Researcher: Which surface does the binder cover on this sporulation protein from Eubacteriales?

Target sequence: MQLPFNHNSLYDVPDVTPDIKKSSSKITIHDNHIIYIENYKCIISCSDTRILVKTKKNTISINGICLKIEYYCPEELKISGNILYINYE

Starting minibinder, 67 residues: NIMEEIIKKAIEILRDTIMEILKTIFKIANETGKPSKEFYENLEKLQDGYNDAFRSLKRMLREVIQQ

This is the structural model for those sequences.
């Protein structure tokens, strides 16, 4: 039996850089099904069709179908689903 | 070592708990309409507090491993 979330190996990730130099966010997209957001500030809203993520400089809107937050931690956010488009607001 | 295990467990508990809290908050917000500006400010502060705690635990873990 697998746990439904937090199976990500992020605990052995860190490339533990001091976070005092994190002024930008990085978005990584795997096909149209998985998106990782690094160095985000917070989640503003979350539904199965739209997730709003605040970063230092902008707000990222992820729009799609059956969106789900798979993993949440300060350094990395993982979202899965059917991603249709991404806006900066 | 025992301290490493304790800190790893604390991190897991913290992460699992915040995910459940956020899921509940967002579900209620979606069902009740558009929350106030104060609600979003407090939601951001909640996540800031979680992030600070998470980073503190990771720093503690890093120090223990370097021993």
């Amino acid at each position: 039996m697998q746990l439904p979330f937090n199976h990500n190996s992020l605990y052995d990730v860190p490339d533990v850089t001091p976070d005092i130099k994190k002024s930008s966010s990085k978005i990584t997209i795997h096909d149209n099904h998985i998106i990782y957001i690094e160095n985000y500030k917070c989640i503003i809203s979350c539904s199965d069709t739209r997730i709003l993520v605040k970063t230092k400089k902008n707000t990222i809107s992820i729009n799609g179908i059956c969106l789900k937050i798979e993993y949440y931690c300060p350094e990395e956010l993982k979202i899965s689903g059917n991603i249709l488009y991404i806006n900066y607001e | 070592n025992i301290m490493e295990e304790i800190i790893k467990k604390a991190i897991e508990i913290l992460r699992d708990t915040i995910m459940e809290i956020l899921k509940t908050i967002f579900k209620i917000a979606n069902e009740t309409g558009k929350p106030s500006k104060e609600f979003y400010e407090n939601l951001e502060k909640l996540q800031d507090g979680y992030n600070d705690a998470f980073r503190s635990l990771k720093r503690m873990l890093r120090e223990v491993i370097q021993q």

Modeller: The binder's two helices lie mainly across the target's strand residues Lys41 to Cys46 and a neighbouring stretch, Tyr72 to Glu75, where a strand runs into a loop. All structures and outcomes here are computed rather than measured, with each effect on binding judged from a model's assessment of the interface.

Researcher: What happens with glutamate in place of the binder's Asp48, tryptophan in place of Asn51 and lysine in place of Phe54?

Modeller: That variant is a far poorer predicted binder. On the starting binder's second helix, Asn51 and Phe54 rest against target Pro74, Phe54 also meets target Cys73, and Asp48 grazes target Lys41. The variant has no reliable placement, so disrupted packing around the proline is only a possible cause.

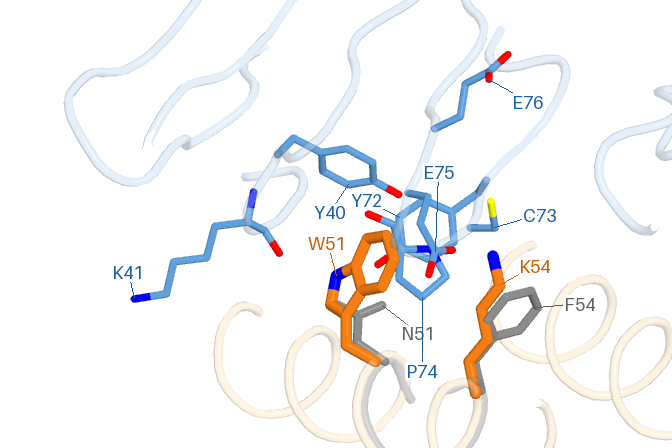
Tryptophan in place of Asn51 and lysine in place of Phe54, overlaid on the earlier pose near target Pro74, with old side chains gray, new ones orange and target residues blue. The close-ups each come from a single predicted structure, whose polar contacts are dashed; only those that persist from model to model count as bonds in the text.

Researcher: And tyrosine in place of Phe26, leucine in place of Glu44 and tryptophan in place of Phe54?

Modeller: It scores far below the starting design, still our baseline, and its pose is uncertain. Phe26, on the first helix, normally covers target Ile43 to Cys46, while Glu44 forms salt bridges with target Lys41 and Lys54. Leucine cannot pair with those charges, and the enlarged aromatics may fit badly.

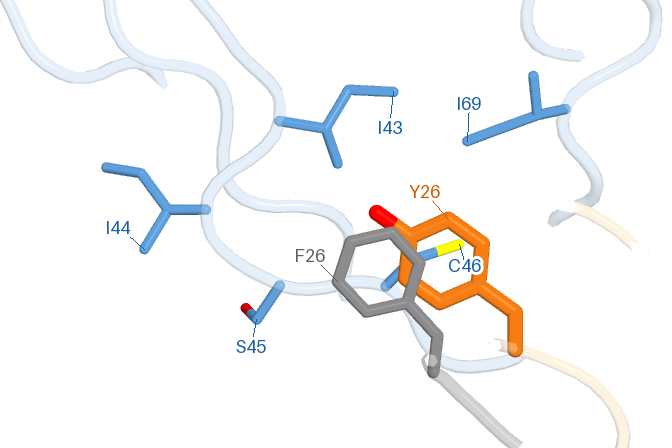
Tyrosine in place of Phe26, beside target Ile43 to Cys46 and Ile69.

Researcher: What about tryptophan in place of Asp16, phenylalanine in place of Asn30 and arginine in place of Tyr40?

Modeller: The modelled interface deteriorates sharply, leaving no dependable pose. In the baseline, Asp16 has no consistent partner, but Asn30 hydrogen-bonds to the backbone of target Cys46, and binder Tyr40 leans on target Ile44. Phenylalanine's side chain cannot make that bond, and arginine may suit the nonpolar isoleucine poorly.

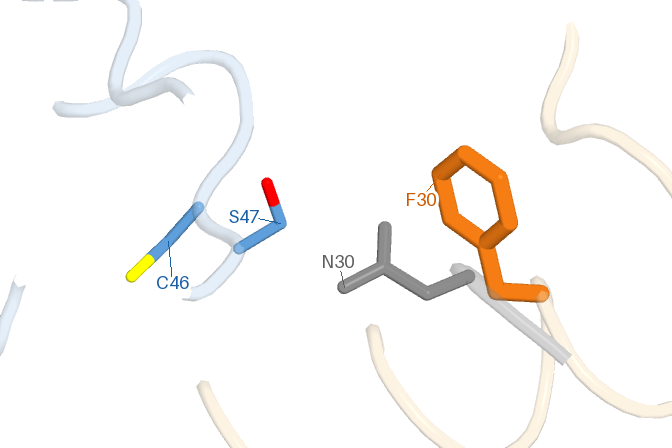
Phenylalanine in place of Asn30, overlaid on the earlier pose near target Cys46 and Ser47.

Researcher: How about asparagine in place of Arg15, lysine in place of Asp16 and tyrosine in place of Arg55?

Modeller: This is a better predicted binder and becomes the baseline. Tyr55 lies against target Pro74 and Glu75, whereas arginine met only the proline. Position 15 remains a marginal contact, and 16 stays unengaged. The pose shifts, bringing binder Arg62 onto target Pro14. The ring may cover the loop more fully, though its contribution is not isolated.

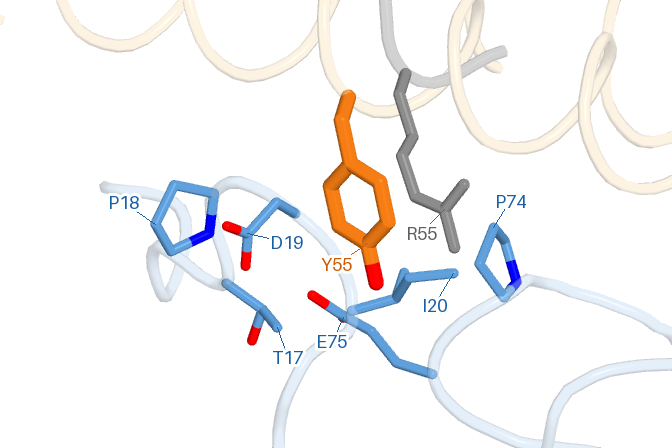
Tyrosine in place of Arg55, with target Pro74, Glu75 and Thr17 to Ile20.

Researcher: What comes of lysine in place of Met19, tryptophan in place of Leu43 and leucine in place of Asn51?

Modeller: The variant scores far below the new baseline and cannot be placed with confidence. Beforehand, Met19 touches target Tyr71, Leu43 brushes target Ile43 and Ile44, and Asn51 meets target Pro74. A partly buried charge at 19 or crowding at 43 could be responsible.

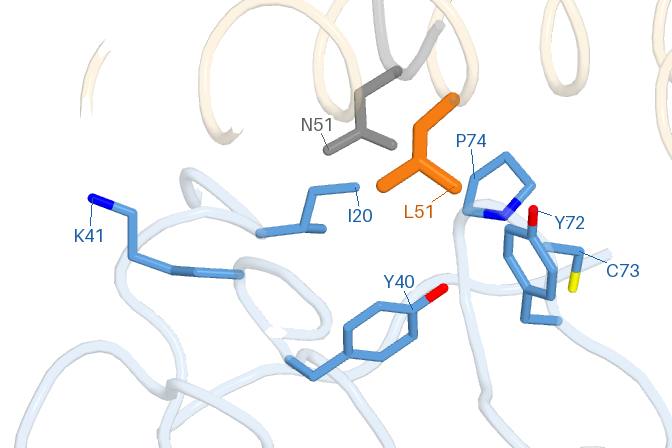
Leucine in place of Asn51, near target Tyr72 to Pro74.

Researcher: And aspartate in place of Glu44 with leucine in place of Gln47?

Modeller: A much poorer predicted binder, with no trustworthy pose. Gln47, on the second helix, hydrogen-bonds to the target's Ile43 backbone and Tyr72, which leucine's side chain cannot do. Aspartate keeps Glu44's charge but may be too short to reach target Lys54. Either loss could matter.

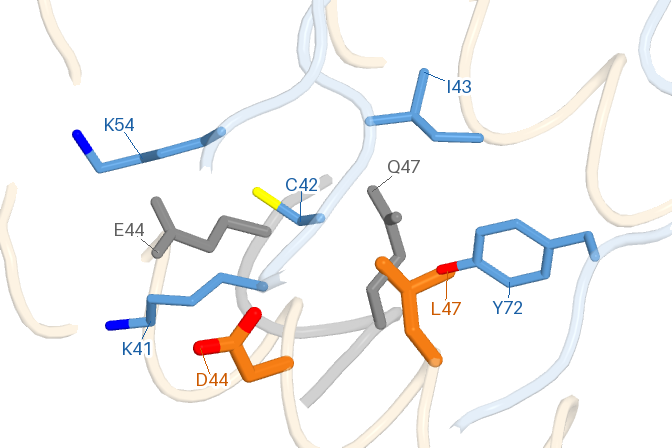
Leucine in place of Gln47 and aspartate in place of Glu44, with target Cys42, Ile43, Lys54 and Tyr72.

Researcher: What about leucine in place of Tyr50, methionine in place of Lys58 and tyrosine in place of Arg62?

Modeller: The modelled interface deteriorates. Leu50 gives up the tyrosine's packing along target Tyr72 to Pro74, and Tyr62 loses target Pro14. Met58 finds target Phe5 but forfeits the salt bridge to target Glu75. In the shifted pose, Asn15 and Asn51 gain hydrogen bonds to target Tyr72 while Gln47 loses its own; the gains apparently fall short.

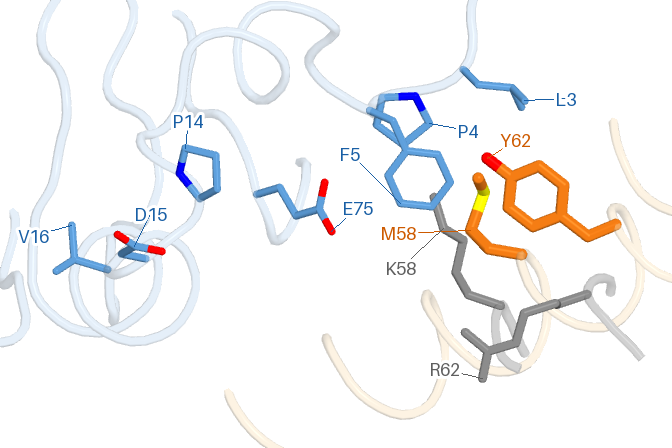
Methionine in place of Lys58 and tyrosine in place of Arg62, with target Phe5, Pro14 and Glu75.

Researcher: Suppose there is lysine in place of Leu22, histidine in place of Asn30 and methionine in place of Ile65.

Modeller: That scores far below the baseline, and its placement is unresolved. Leu22 ordinarily sits against target Tyr72, Asn30 bonds to the target's Cys46 backbone, and Ile65 touches target Asp12 and Val13. Putting a charge into the nonpolar contact at 22 is one plausible cost.

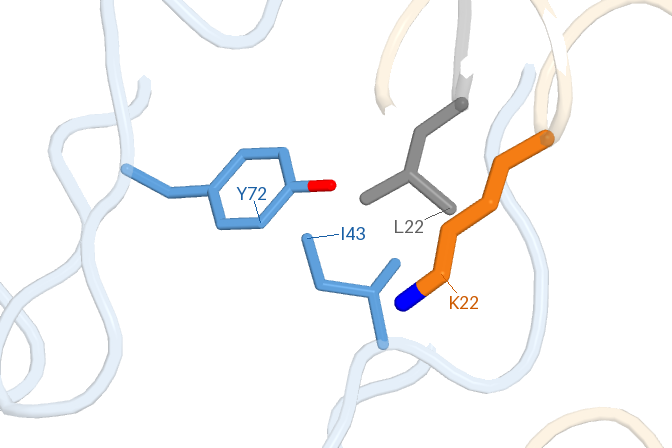
Lysine in place of Leu22, near target Ile43 and Tyr72.

Researcher: And threonine in place of Ile13 with leucine in place of Met19?

Modeller: The modelled interface improves, and both mutations carry forward. Leu19 nestles against target Ile69 and Tyr72, whereas methionine met target Tyr71. Position 13 has no lasting contact either way, and Arg62 leaves target Pro14. The branched leucine may fit this hydrophobic patch more snugly, although an indirect effect of threonine remains possible.

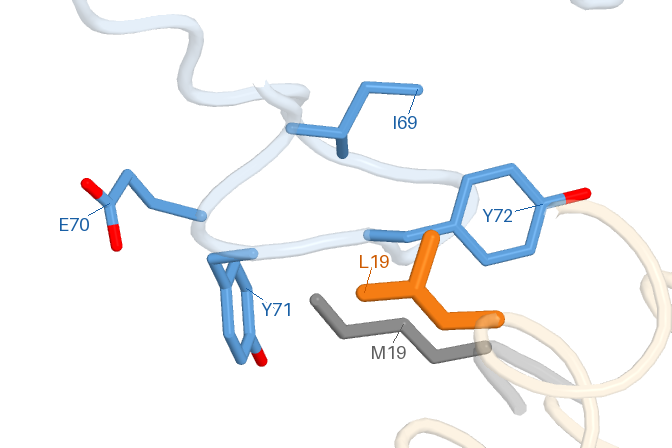
Leucine in place of Met19, alongside target Ile69 to Tyr72.

Researcher: What about lysine in place of Leu22, glutamine in place of Phe26 and arginine in place of Gln47?

Modeller: It is a far poorer predicted binder, without a convincing pose. Polar groups replace the hydrophobic side chains covering target Tyr72 and Ile43 to Cys46, and the longer arginine may not reproduce Gln47's hydrogen bonds. Both variants containing Lys22 fare badly, but neither isolates it.

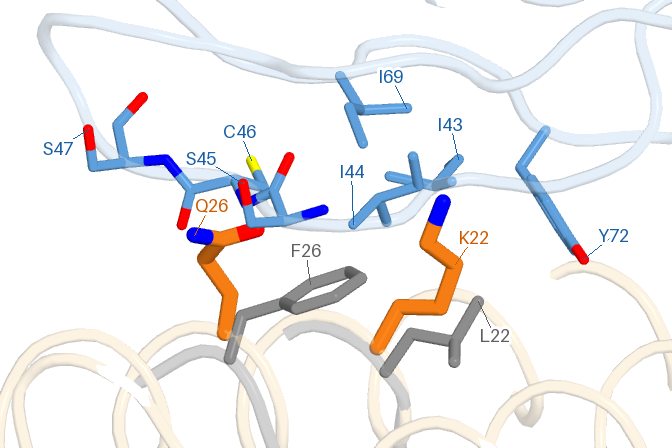
Glutamine in place of Phe26 and lysine in place of Leu22, overlaid on the earlier pose by target Ile43 to Ser47 and Tyr72.

Researcher: How does it go with lysine in place of Glu12, methionine in place of Leu19 and arginine in place of Tyr55?

Modeller: It scores below the baseline. Met19 returns to target Tyr71, abandoning Ile69 and Tyr72. Arg55 still meets target Pro74, and position 12 remains unengaged. Binder Asn15 and Gln47 gain contact with target Tyr72, but Tyr50 and Phe54 lose some packing along target Cys73 to Glu75. That fits a preference for Leu19, Tyr55 or both.

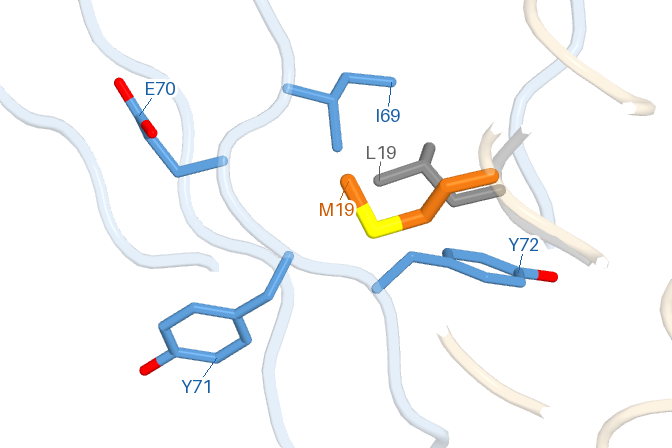
Methionine in place of Leu19, alongside target Ile69 to Tyr72.

Researcher: And threonine in place of Asn15, leucine in place of Phe26 and tyrosine in place of Asn30?

Modeller: The modelled interface deteriorates. Leu26 keeps target Ile44 and Ser45 but no longer reaches Ile43 or Cys46, and Tyr30 loses the backbone hydrogen bond. Thr15 gains packing against target Tyr72, while binder Ile18 loses it. Thinner coverage of the strand probably outweighs the gains, which include a hydrogen bond from Tyr55 to target Glu75.

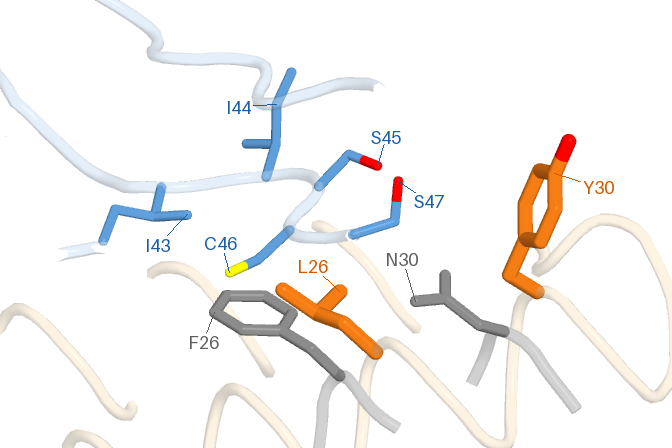
Leucine in place of Phe26 and tyrosine in place of Asn30, with target Ile43 to Ser47.

Researcher: What of asparagine in place of Leu19 and tryptophan in place of Gln47?

Modeller: That is a poorer predicted binder. Trp47 keeps a hydrogen bond to the target's Ile43 backbone and spreads onto target Tyr40 and Tyr72, but no longer hydrogen-bonds to the latter. Asn19 loses target Ile69, and binder Ile18 and Tyr50 stop packing against target Tyr72. The bulky ring may displace its neighbours, or position 19 may need a more hydrophobic side chain.

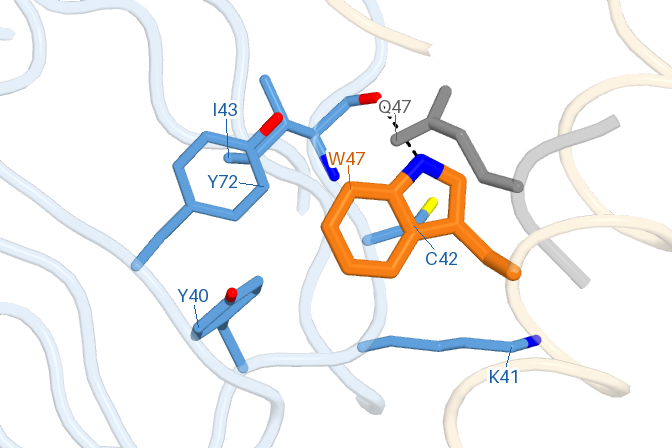
Tryptophan in place of Gln47, among target Tyr40 to Ile43 and Tyr72.

Researcher: And arginine in place of Asn15, aspartate in place of Lys16 and arginine in place of Tyr55?

Modeller: Restoring those starting residues scores below the baseline. Arg55 only skims target Pro74, while positions 15 and 16 stay peripheral. Gln47 gains packing against target Tyr72, but Leu19 loses it, Tyr50 leaves target Cys73, and Phe54 leaves target Glu75. The baseline's trio seems to help seat other side chains.

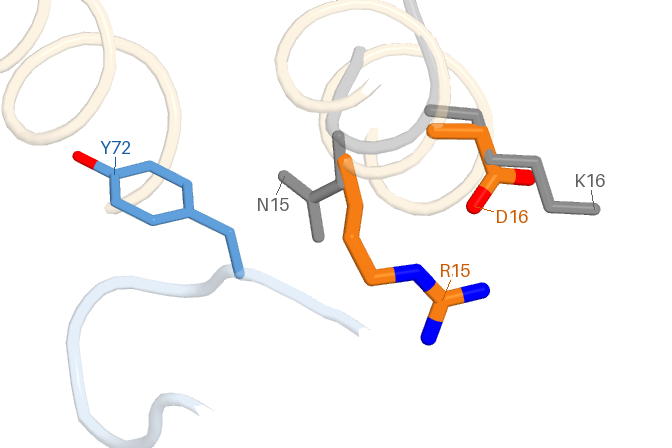
Arginine in place of Asn15 and aspartate in place of Lys16 near target Tyr72, with the earlier binder overlaid on the variant's pose.

Researcher: What about histidine in place of Tyr50, lysine in place of Asn51 and tyrosine in place of Phe54?

Modeller: This variant scores above the baseline and replaces it. His50 packs against target Tyr72 and Pro74, hydrogen-bonding to the former, and Lys51 keeps the proline contact. As the pose shifts, Tyr54 and Tyr55 both gain hydrogen bonds to target Glu75, Asn15 settles on target Cys73, and Leu43 on target Ile44. Gln47 loses its bond to target Tyr72, and Tyr55 leaves the proline. Hydroxyls pairing with the carboxylate could explain the gain, though the mutations are not separated.

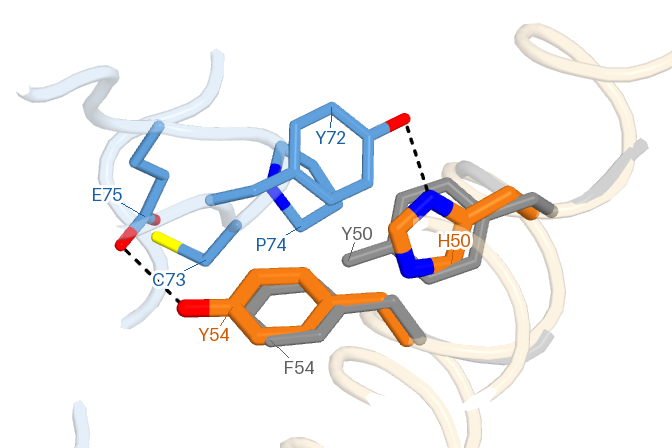
Tyrosine in place of Phe54 and histidine in place of Tyr50 by target Tyr72 to Glu75, with the earlier binder overlaid on the variant's pose.

Researcher: And lysine in place of Arg59 with asparagine in place of Gln66?

Modeller: It scores about level with the baseline, which stays. Neither position, both late in the second helix, holds a persistent target contact before or after, so these conservative mutations probably have little to disturb.

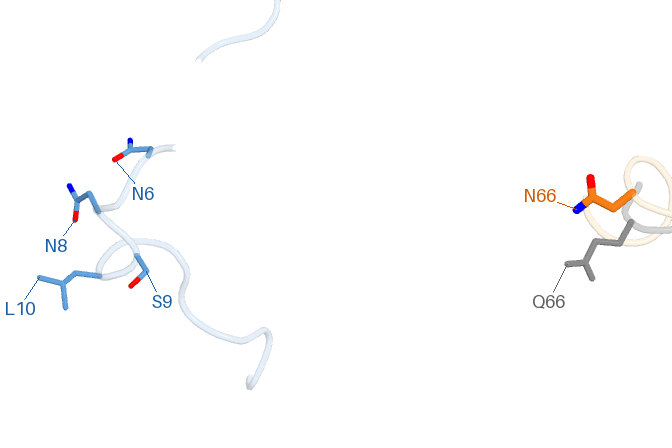
Asparagine in place of Gln66, with target Asn6 and Asn8 to Leu10.

Researcher: How about isoleucine in place of Asn15, asparagine in place of Lys58 and leucine in place of Arg62?

Modeller: The modelled interface deteriorates. Ile15 adds contact with target Tyr71, but Asn58 loses the salt bridge to target Glu75, and Leu62 loses the arginine's contact with target Val16. The pose shifts, restoring Gln47's bond to target Tyr72 while His50 and Tyr55 lose their hydrogen bonds. Reduced pairing with the glutamate is a likely contributor.

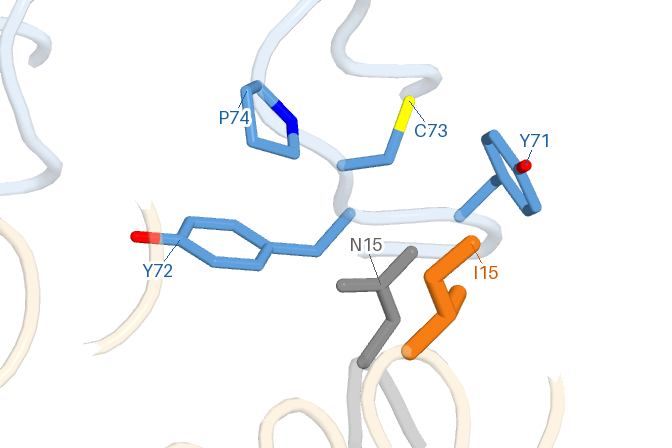
Isoleucine in place of Asn15, beside target Tyr71 to Pro74.

Researcher: Which design comes out best overall?

Modeller: The baseline carrying Thr13, Asn15, Lys16, Leu19, His50, Lys51, Tyr54 and Tyr55. It is a far better predicted binder than the start, with a confidently modelled interface.

Its sequence: NIMEEIIKKAIETLNKTILEILKTIFKIANETGKPSKEFYENLEKLQDGHKDAYYSLKRMLREVIQQ

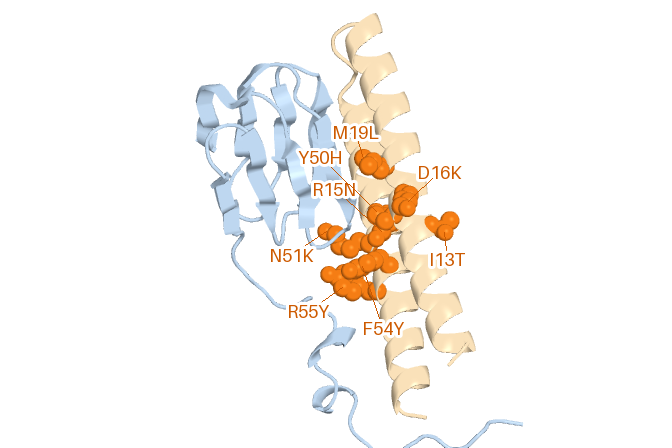
The whole final complex, with the target pale blue, the binder pale orange and side chains that differ from the start as orange spheres.

Researcher: So what does this target want from a binder?

Modeller: The predictions favor hydrophobic side chains at binder positions 18, 19 and 22 around target Tyr72, with Leu19 also reaching target Ile69. Along the target's Cys42 to Cys46 strand, they favor aromatic cover from binder Phe26 and Tyr40, and backbone hydrogen bonds from the amides of Asn30 and Gln47, with Glu44 pairing with target Lys54 nearby. Around target Pro74 and Glu75, they favor a ring at binder position 50, tyrosines at 54 and 55, and a positive charge at 58.

They disfavor charged or polar residues at 19, 22 and 26, bulky rings at 30 and 47, and giving up the salt bridges at 44 and 58. Because every variant combines mutations, each of these single-position preferences remains an inference.